How can a small helical protein grip a surface where greasy and aromatic side chains lie among charges and loop backbone? Covering the nonpolar parts can be favorable, but each polar group stripped of water needs a new partner. This site on the tail terminator protein poses that problem for a 79-residue minibinder.

Target sequence: MTVVLPDWYEEAFVNVENLFIDIFTDLLPDYESGCWAPDDWLADEIEVKPTIWFFRLPGGRVDWDGRKDECQLQVMVVTGSRDDSWRLMDFVRAMLLPMQGDKYKMADGYTAQIRCAGEVAGPQLLTPGQRIDTRVVTATFKVSVSMKSAKNYKQKLYELWQALRGS

Starting binder sequence: SPRRYSERGVRNFMSMLYRTFHQAHPGDAAGKARIRAIRDEVDADDDDAVEAALDELEEIMRAAGLLEEYEYLRRIFLN

A model of the two together, with the target as the first chain:
């Protein structure tokens, strides 16, 4: 079932995970950017394609007056080697950390402005086991993304509730 | 109440377990087939089914000497 929202609703937020997936798909089109493990990972003959995952974490806030959606963004890099995972994470850090109002035009035509306020947690290797060579390096960034709208719906909701109760 | 597990978290975790197991034991076709079957068959909307699948996967990884990897990956993807 497809989600359908009221006609009076204006879309307020950027999907932050999709924003960064799209940015890194543009920057590194030969690699996998996403938030799902590709199905071909279950095929034995396939080399692990370098992969970057983006997860929005709790602990953010919305600045309605500034039209900013602030959140923590966890980035996980997965490759077939320790060195490649650190190199790819260094690239992610080099792209994100300098952002101070950088603009990205999304597929829907909205130009998002992005700010990175720093690292909440710096890069760390997650799988220290000696038997495997797949390496996960993760870091968490504090990011701010411009909102599409900050419309206030207080009056609309009051009117709707009055109509529903037969005011 | 809210679900304890997300479909995304469950599928990503189980896919990582498959790759980890394959890299450590590339010749263990039965183990890989079982991990794949669990990932493909689990109903991620049923918390009890997920927990049973996680218990079986834990035993598979433990028997393979990969319990530490299981615990680290679980913490990351299913927290």
């Amino acid at each position: 079932m497809t989600v359908v929202l009221p006609d009076w609703y204006e879309e307020a937020f950027v999907n932050v995970e999709n924003l960064f997936i799209d940015i890194f798909t543009d920057l590194l089109p030969d690699y996998e950017s996403g938030c799902w493990a590709p199905d071909d990972w279950l095929a034995d003959e396939i080399e692990v394609k370098p992969t970057i995952w983006f997860f929005r974490l709790p602990g953010g806030r919305v600045d309605w007056d500034g039209r900013k959606d602030e959140c923590q963004l966890q980035v996980m890099v997965v490759t077939g080697s320790r060195d490649d995972s650190w190199r790819l994470m260094d690239f992610v850090r080099a792209m994100l950390l300098p952002m101070q109002g950088d603009k990205y035009k999304m597929a829907d035509g909205y130009t998002a402005q992005i700010r990175c306020a720093g690292e909440v947690a710096g890069p760390q290797l997650l799988t220290p086991g000696q038997r495997i060579d797949t390496r996960v390096v993760t870091a968490t960034f504090k990011v701010s993304v411009s909102m599409k709208s900050a419309k206030n719906y207080k009056q609309k909701l009051y009117e709707l509730w009055q109509a529903l109760r037969g005011s | 109440s809210p679900r304890r597990y997300s479909e995304r978290g469950v599928r990503n975790f189980m896919s990582m377990l498959y790759r980890t197991f394959h890299q450590a034991h590339p010749g263990d076709a039965a183990g890989k087939a079982r991990i794949r079957a669990i990932r493909d068959e689990v109903d991620a909307d049923d918390d009890d089914a997920v927990e049973a699948a996680l218990d079986e996967l834990e035993e598979i990884m433990r028997a393979a000497g990969l319990l530490e990897e299981y615990e680290y990956l679980r913490r990351i993807f299913l927290n």

All structures and binding outcomes here come from computation rather than measurement. Each step makes replacements in the running best and is compared with it.

## Step 1: Tyr18Lys + Arg39His + Glu68Asp

Q: The starting binder has no reliable placement on the target, so its contacts are unknown. What do these replacements across three helices do?

A: Predicted affinity falls, and the start remains the running best. The variant cannot be placed either, so no contacts explain the result.

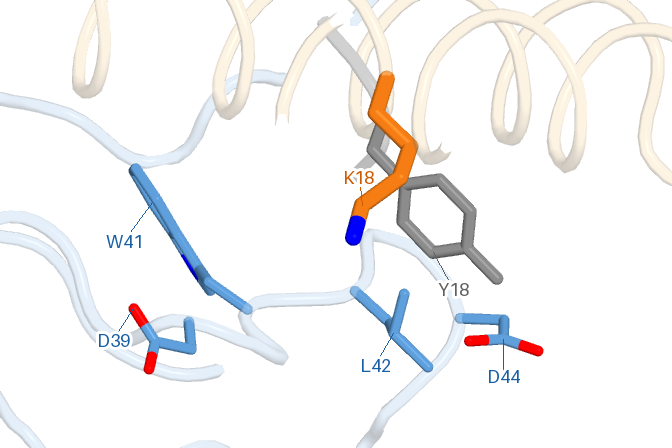
Binder Tyr18Lys, with the old side chain gray, the new one orange, and target Asp39, Trp41, Leu42 and Asp44 blue. Throughout, dashed lines are the polar contacts of just the one model drawn; the text goes by what most predictions agree on, which may be fewer bonds.

## Step 2: Ser15Asp + Arg19Ser + Ala24Ser

Q: With contacts still unknown, what comes of making the binder's first helix more negative?

A: Predicted affinity falls, so the set is dropped. The binding geometry stays uncertain, as does the cause.

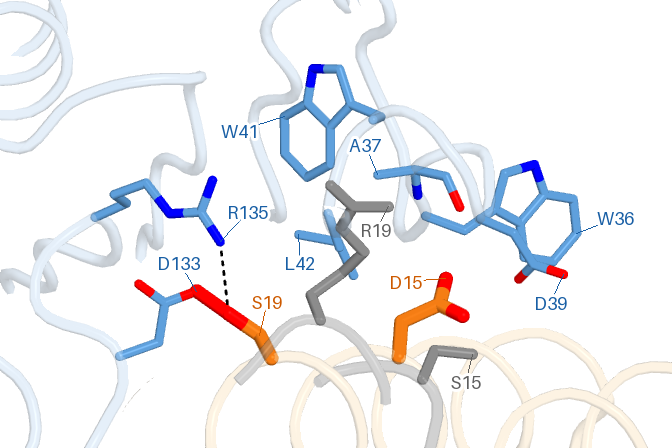
Binder Ser15Asp + Arg19Ser, with target Ala37, Asp39, Trp41 and Asp133.

## Step 3: Ser15Ile

Q: Binder Ser15 is small and polar, with no known partner. How does a branched hydrocarbon fare here?

A: Predicted affinity rises, and Ile15 is carried forward. The binder now has a well-defined placement, with Ile15 against target Ala37, Trp41 and Leu42. Covering this nonpolar patch probably anchors the first helix.

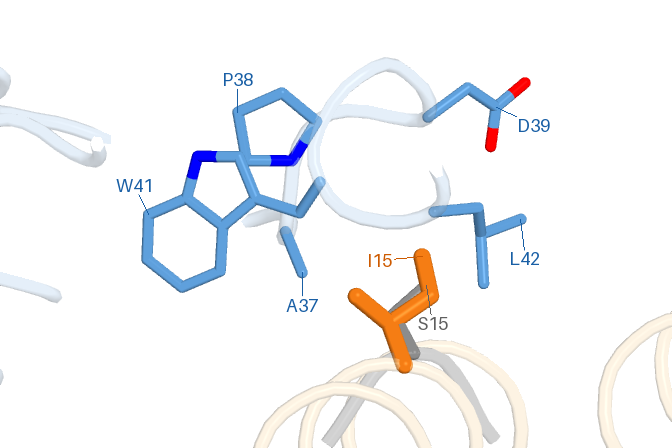
Binder Ser15Ile, with target Ala37, Trp41 and Leu42.

## Step 4: Arg19Ser + Gln23Tyr

Q: Binder Arg19 rests on target Trp41 and hydrogen-bonds to the backbone of Trp41 and Ala43. Binder Gln23 hydrogen-bonds to target Arg135. What if both change?

A: Predicted affinity falls sharply, and neither is kept. The variant has no dependable placement. Losing arginine's backbone bonds may contribute, but the two effects cannot be separated.

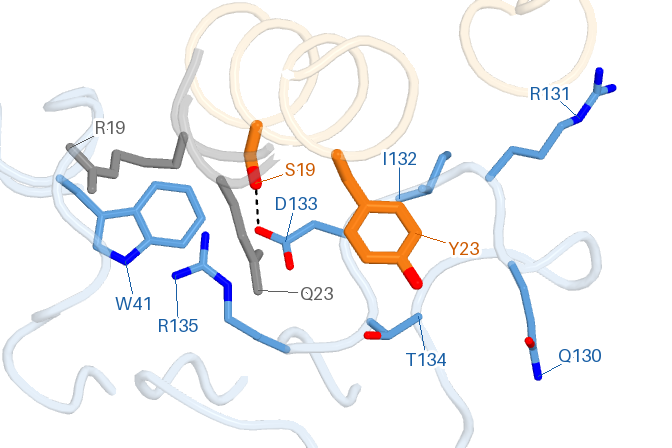
Binder Arg19Ser + Gln23Tyr, with target Trp41, Ile132 and Arg135.

## Step 5: Arg19Leu

Q: What happens when leucine alone replaces binder Arg19, with its contacts to target Trp41 and Ala43?

A: Predicted affinity falls, so Arg19 stays. The placement becomes uncertain. Leucine's side chain cannot donate hydrogen bonds, which suggests that this target loop needs more than nonpolar cover.

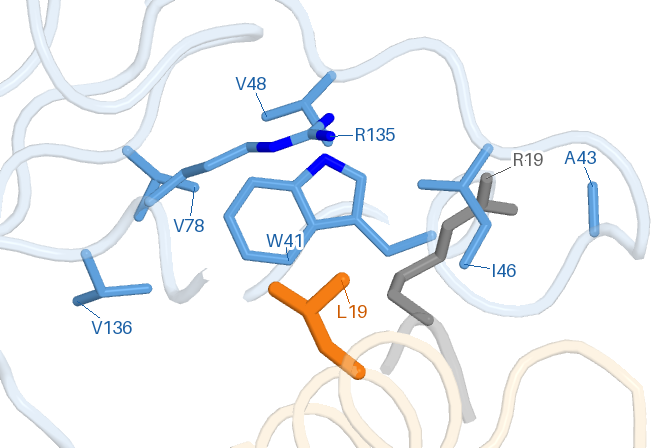
Binder Arg19Leu, with target Trp41, Ala43 and Ile46.

## Step 6: Arg8Met + Asn12Trp + Arg39Trp

Q: Binder Arg8 and Arg39 form salt bridges with target Glu17 and Asp39, respectively, while binder Asn12 hydrogen-bonds to the target backbone at Cys35 and Ala37. How do hydrophobic replacements compare?

A: Predicted affinity falls, and the running best stands. No reliable complex emerges. Lost polar pairings or crowding by tryptophan could be responsible.

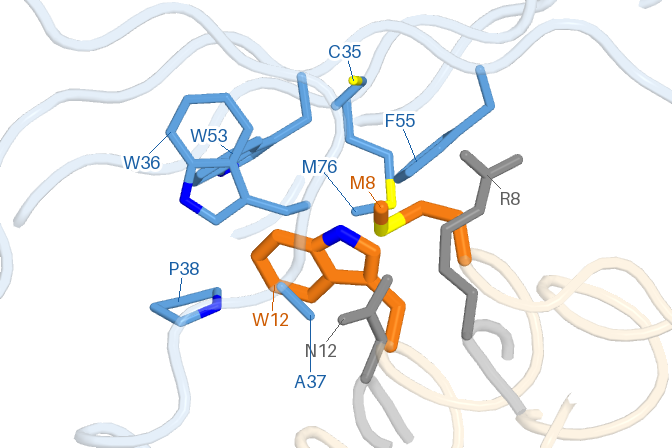
Binder Arg8Met + Asn12Trp, with target Cys35, Trp36, Ala37 and Phe55.

## Step 7: Tyr18Val

Q: Binder Tyr18 lies against target Leu42 and hydrogen-bonds to its backbone and to target Asp44. What does valine do here?

A: Predicted affinity falls steeply, and Tyr18 is retained. The variant's contacts cannot be trusted. Valine lacks tyrosine's reach and hydroxyl and is less suited to helices, any of which might matter.

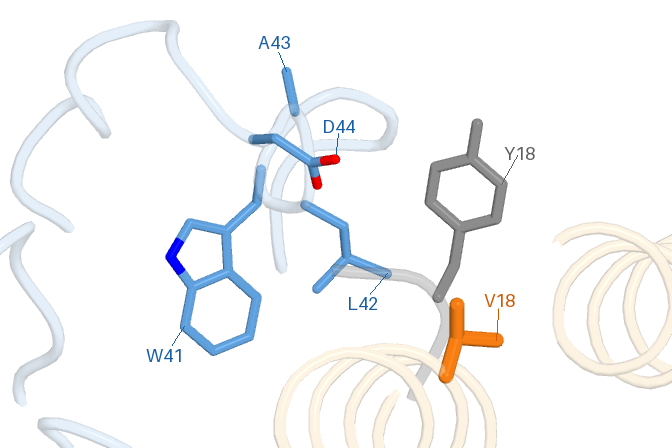
Binder Tyr18Val, with target Leu42, Ala43 and Asp44.

## Step 8: Glu69Ala

Q: Binder Glu69, in the fourth helix, touches target Ile132. What follows from trimming it?

A: Predicted affinity holds about level, and the replacement is not adopted. Ala69 still meets Ile132 and adds a backbone hydrogen bond to target Gln130, while contacts elsewhere shift. The carboxylate appears dispensable.

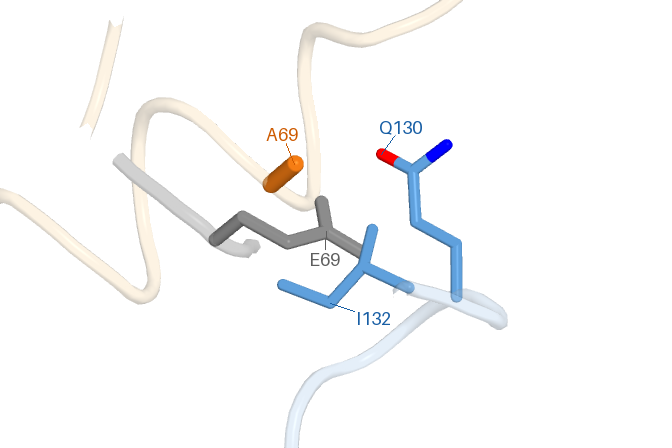
Binder Glu69Ala, with target Gln130 and Ile132.

## Step 9: Lys32His

Q: From the second helix, binder Lys32 forms a salt bridge with target Asp44. How does histidine compare?

A: Predicted affinity falls a long way, so Lys32 remains. The binder loses its clear placement. Histidine is shorter and mostly uncharged at neutral pH, so it probably cannot maintain the bridge.

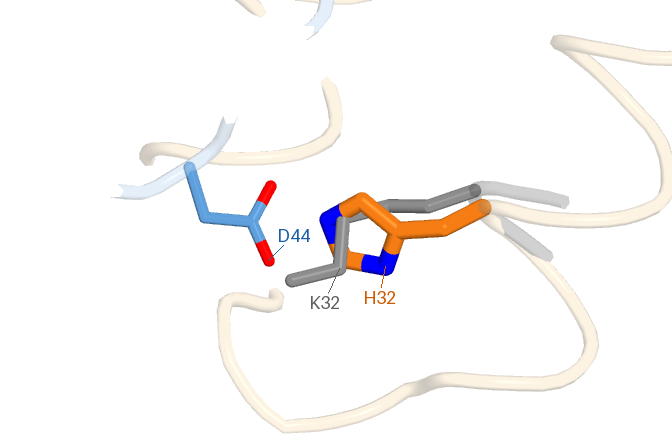
Binder Lys32His laid onto the earlier design's pose, with target Asp44.

## Step 10: Gln23Ala

Q: Binder Gln23 touches and hydrogen-bonds to target Arg135. What if its side chain shrinks to a methyl group?

A: Predicted affinity rises sharply, giving a new running best. Ala23 sits against target Ile132. Binder Tyr18 loses its bond to the target backbone, and binder Tyr72 leaves target Pro128. A shorter, helix-favoring residue may fit better beside this loop, outweighing the lost bonds.

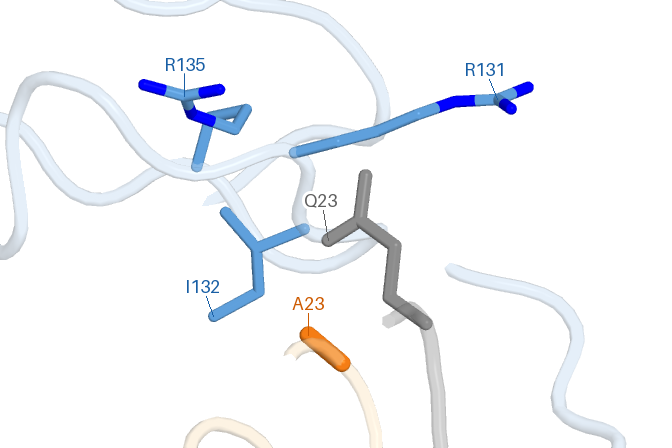
Binder Gln23Ala, with target Arg131, Ile132 and Arg135.

## Step 11: Tyr72Leu + Ile76Tyr

Q: Binder Tyr72 hydrogen-bonds to target Gln124 and touches Leu126, while binder Ile76 meets target Met76 and Leu126. What does moving the tyrosine one helical turn do?

A: Predicted affinity rises strongly, and both replacements are kept. Leu72 contacts target Leu126, while Tyr76 takes over the Gln124 bond and lies against target Leu126 and Thr138. Binder Asn79 gains a hydrogen bond to target Gln74. The fourth helix may fit better, though neither replacement can be credited alone.

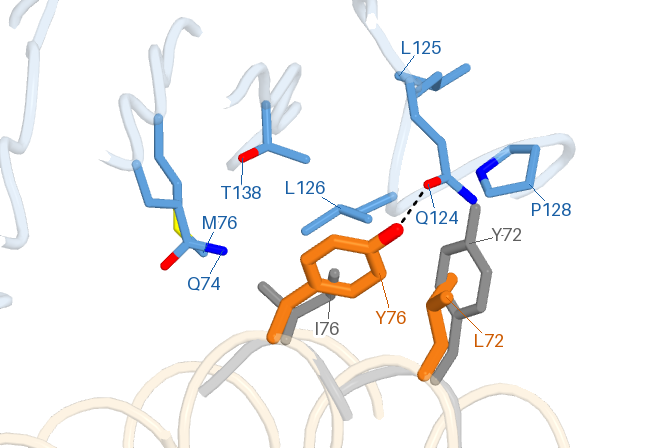
Binder Tyr72Leu + Ile76Tyr, with target Met76, Gln124, Leu126 and Thr138.

## Step 12: Arg11Ile + Tyr18Asn + Lys32Glu

Q: Binder Arg11 pairs with target Asp39 and contacts Trp36 and Ala37. Binder Tyr18 and Lys32 both engage target Asp44. What results from replacing all three?

A: Predicted affinity falls heavily, and the set is discarded. No trustworthy placement remains. Repulsion between binder Glu32 and target Asp44 is one plausible contributor among several.

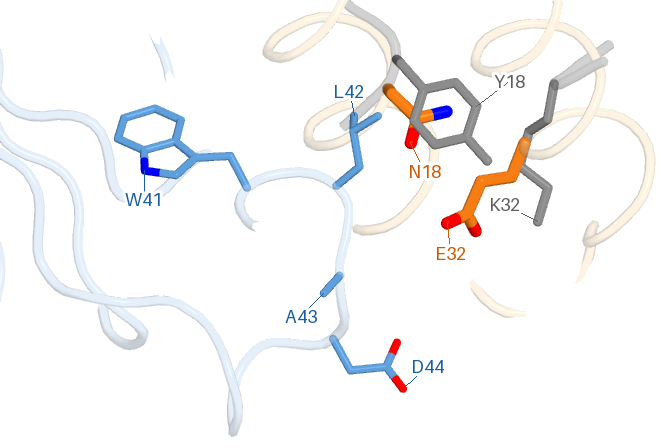
Binder Tyr18Asn + Lys32Glu, with target Leu42, Ala43 and Asp44.

## Step 13: Thr20Asn + Lys32His

Q: Binder Thr20 only grazes target Gln130 and Ile132, while binder Lys32 still pairs with target Asp44. How does this combination fare?

A: Predicted affinity falls sharply, leaving the running best unchanged. The complex is poorly defined. Lys32His caused a large fall by itself earlier and could account for this one, so little is learned about Asn20.

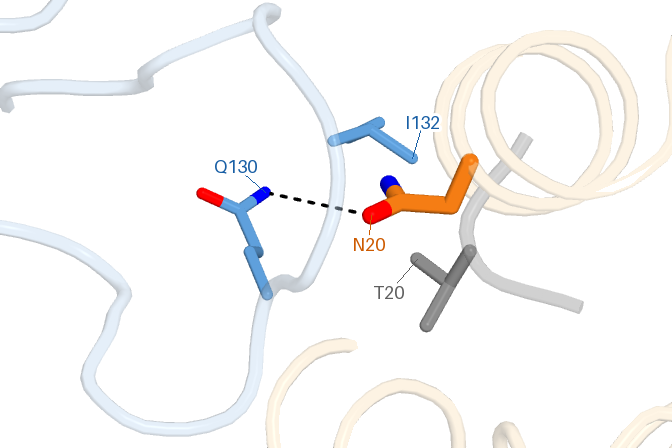
Binder Thr20Asn, with target Gln130 and Ile132.

## Step 14: Ile15Pro + Glu69Met + Phe77Ile

Q: Binder Ile15 covers target Ala37, Trp41 and Leu42. Binder Glu69 hydrogen-bonds to target Gln130, and binder Phe77 touches target Trp53 and Met76. What do three nonpolar replacements bring?

A: Predicted affinity falls steeply, and none is kept. Pro15 loses target Leu42, Ile77 loses target Trp53, and Met69 touches target Thr127 and Gln130 without the hydrogen bond. Proline tends to disrupt helices, making it a likely but unproven cause alongside the reduced packing.

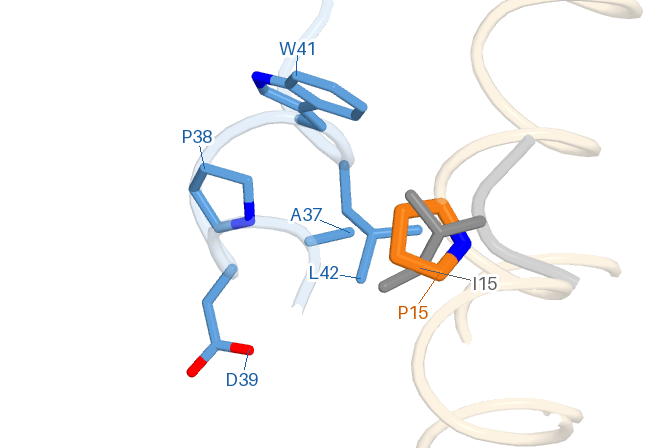
Binder Ile15Pro, with target Ala37, Trp41 and Leu42.

## Step 15: Tyr76Thr

Q: Binder Tyr76 hydrogen-bonds to target Gln124 and contacts Leu126 and Thr138. What does a smaller hydroxyl-bearing residue do?

A: Predicted affinity is essentially unchanged, and Tyr76 stays. Thr76 rests on target Met76 and Leu126 without the Gln124 bond. The ring and its bond therefore seem optional, hinting that Tyr72Leu matters in step 11.

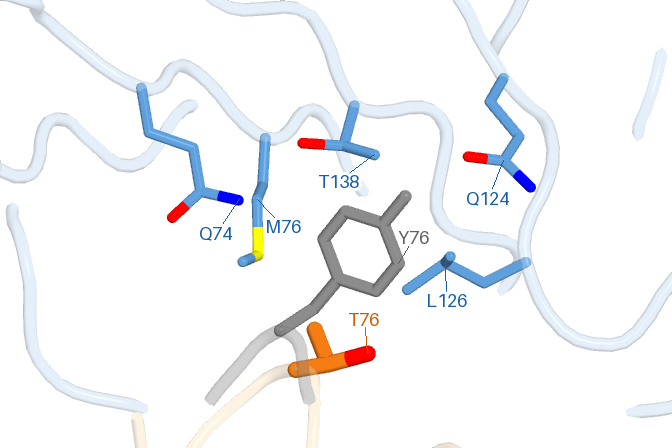
Binder Tyr76Thr, with target Met76, Gln124, Leu126 and Thr138.

## Step 16: Asn79Tyr

Q: At the binder's C-terminus, Asn79 touches target Leu57 and hydrogen-bonds to target Gln74. How does an aromatic residue compare?

A: Predicted affinity stays about the same, so Asn79 remains. Tyr79 lies against target Leu57 and Pro58, while the Gln74 bond and binder Glu69's bond to target Gln130 disappear. Added packing may offset those losses.

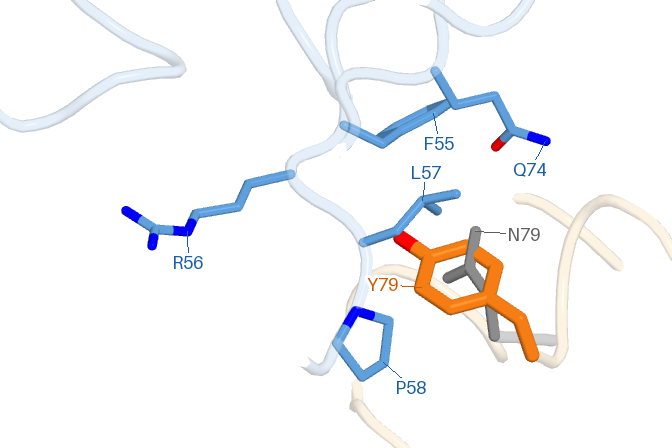
Binder Asn79Tyr, with target Leu57, Pro58 and Gln74.

## Step 17: Ala23Asp + Arg36Tyr + Arg75Lys

Q: Binder Ala23 touches target Ile132, binder Arg36 touches target Leu42, and binder Arg75 has no consistent partner. What happens when they change together?

A: Predicted affinity rises, and all three join the running best. Asp23 keeps the Ile132 contact and hydrogen-bonds to target Thr134 and the backbone of Asp133 and Thr134. Tyr36 meets Leu42, and Lys75 finds no lasting contact. The new bonds may outweigh the nearby negative charge of Asp133 and its lost salt bridge with binder Arg19, but no replacement is tested alone.

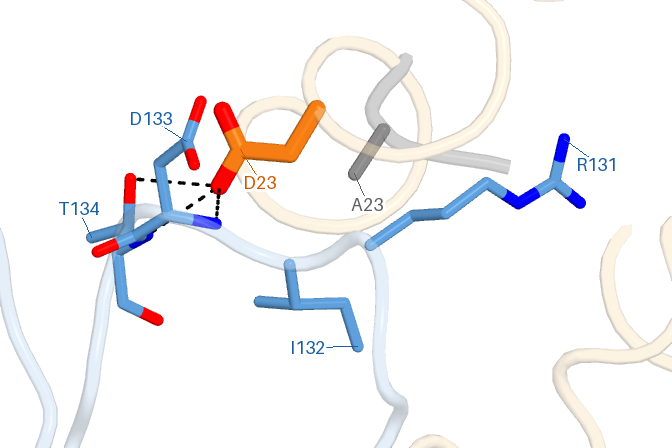
Binder Ala23Asp, with target Ile132, Asp133 and Thr134.

## Step 18: Arg8Gln + Tyr36Phe + Leu72Phe

Q: Binder Arg8 pairs with target Glu17 and lies against Cys35, Trp36 and Phe55. Binder Tyr36 touches target Leu42, and binder Leu72 touches target Leu126 and Pro128. What does this set do?

A: Predicted affinity falls greatly, and the set is dropped. The binder cannot be placed reliably. The missing salt bridge or renewed aromatic bulk at binder position 72 might contribute.

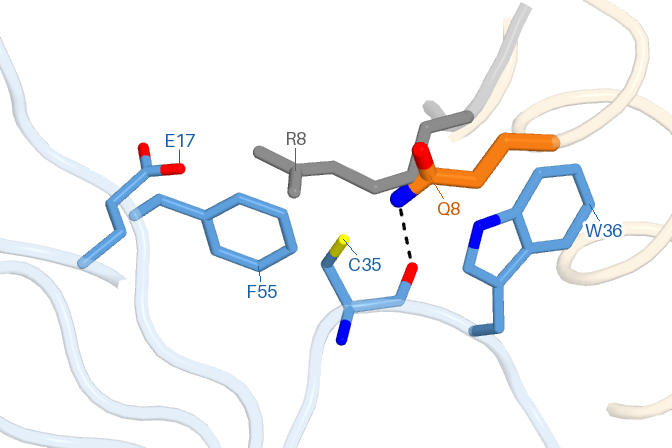
Binder Arg8Gln, with target Glu17, Cys35, Trp36 and Phe55.

## The resulting design

The overall best comes from step 17 and carries Ser15Ile + Gln23Asp + Arg36Tyr + Tyr72Leu + Arg75Lys + Ile76Tyr. Its predicted affinity is far above the start's, and its interface is modelled with confidence.

Final binder sequence: SPRRYSERGVRNFMIMLYRTFHDAHPGDAAGKARIYAIRDEVDADDDDAVEAALDELEEIMRAAGLLEEYELLRKYFLN

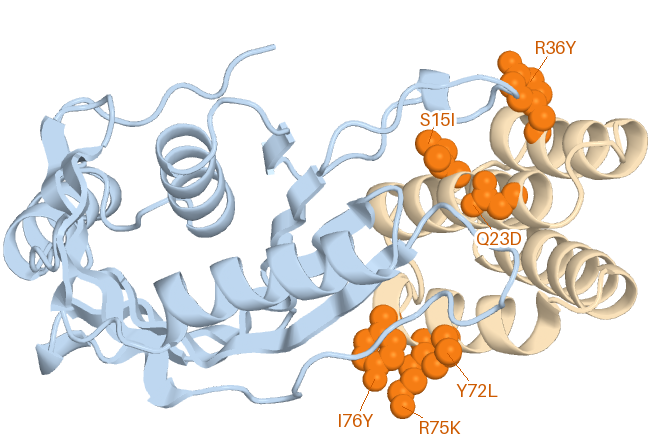
The whole final complex, with the target pale blue, the binder pale orange, and side chains that differ from the start as orange spheres.

## What this target wants

Along the target stretch from Ala37 to Asp44, the predictions favor nonpolar cover flanked by polar partners. Single replacements support four binder residues: hydrophobic Ile15 on the patch around target Trp41, aromatic Tyr18 reaching target Leu42 and Asp44, Arg19 donating hydrogen bonds to the target backbone, and positive Lys32 pairing with target Asp44. Binder Arg8, Asn12 and Arg39 add salt bridges and backbone bonds, though they are tested only in combinations.

At binder position 23, the predictions favor a short side chain: alanine or, on less direct evidence, an aspartate that bonds to the target loop. In the fourth helix, the favored design places Leu72 on target Leu126 and Phe77 on target Trp53 and Met76, while binder positions 69, 76 and 79 tolerate the single replacements tried.

The predictions argue against removing the partners of target Asp44 or trading binder Arg19 for a plain hydrocarbon. Less certainly, they also disfavor proline in the first helix and loss of the positive charges facing target Glu17 and Asp39.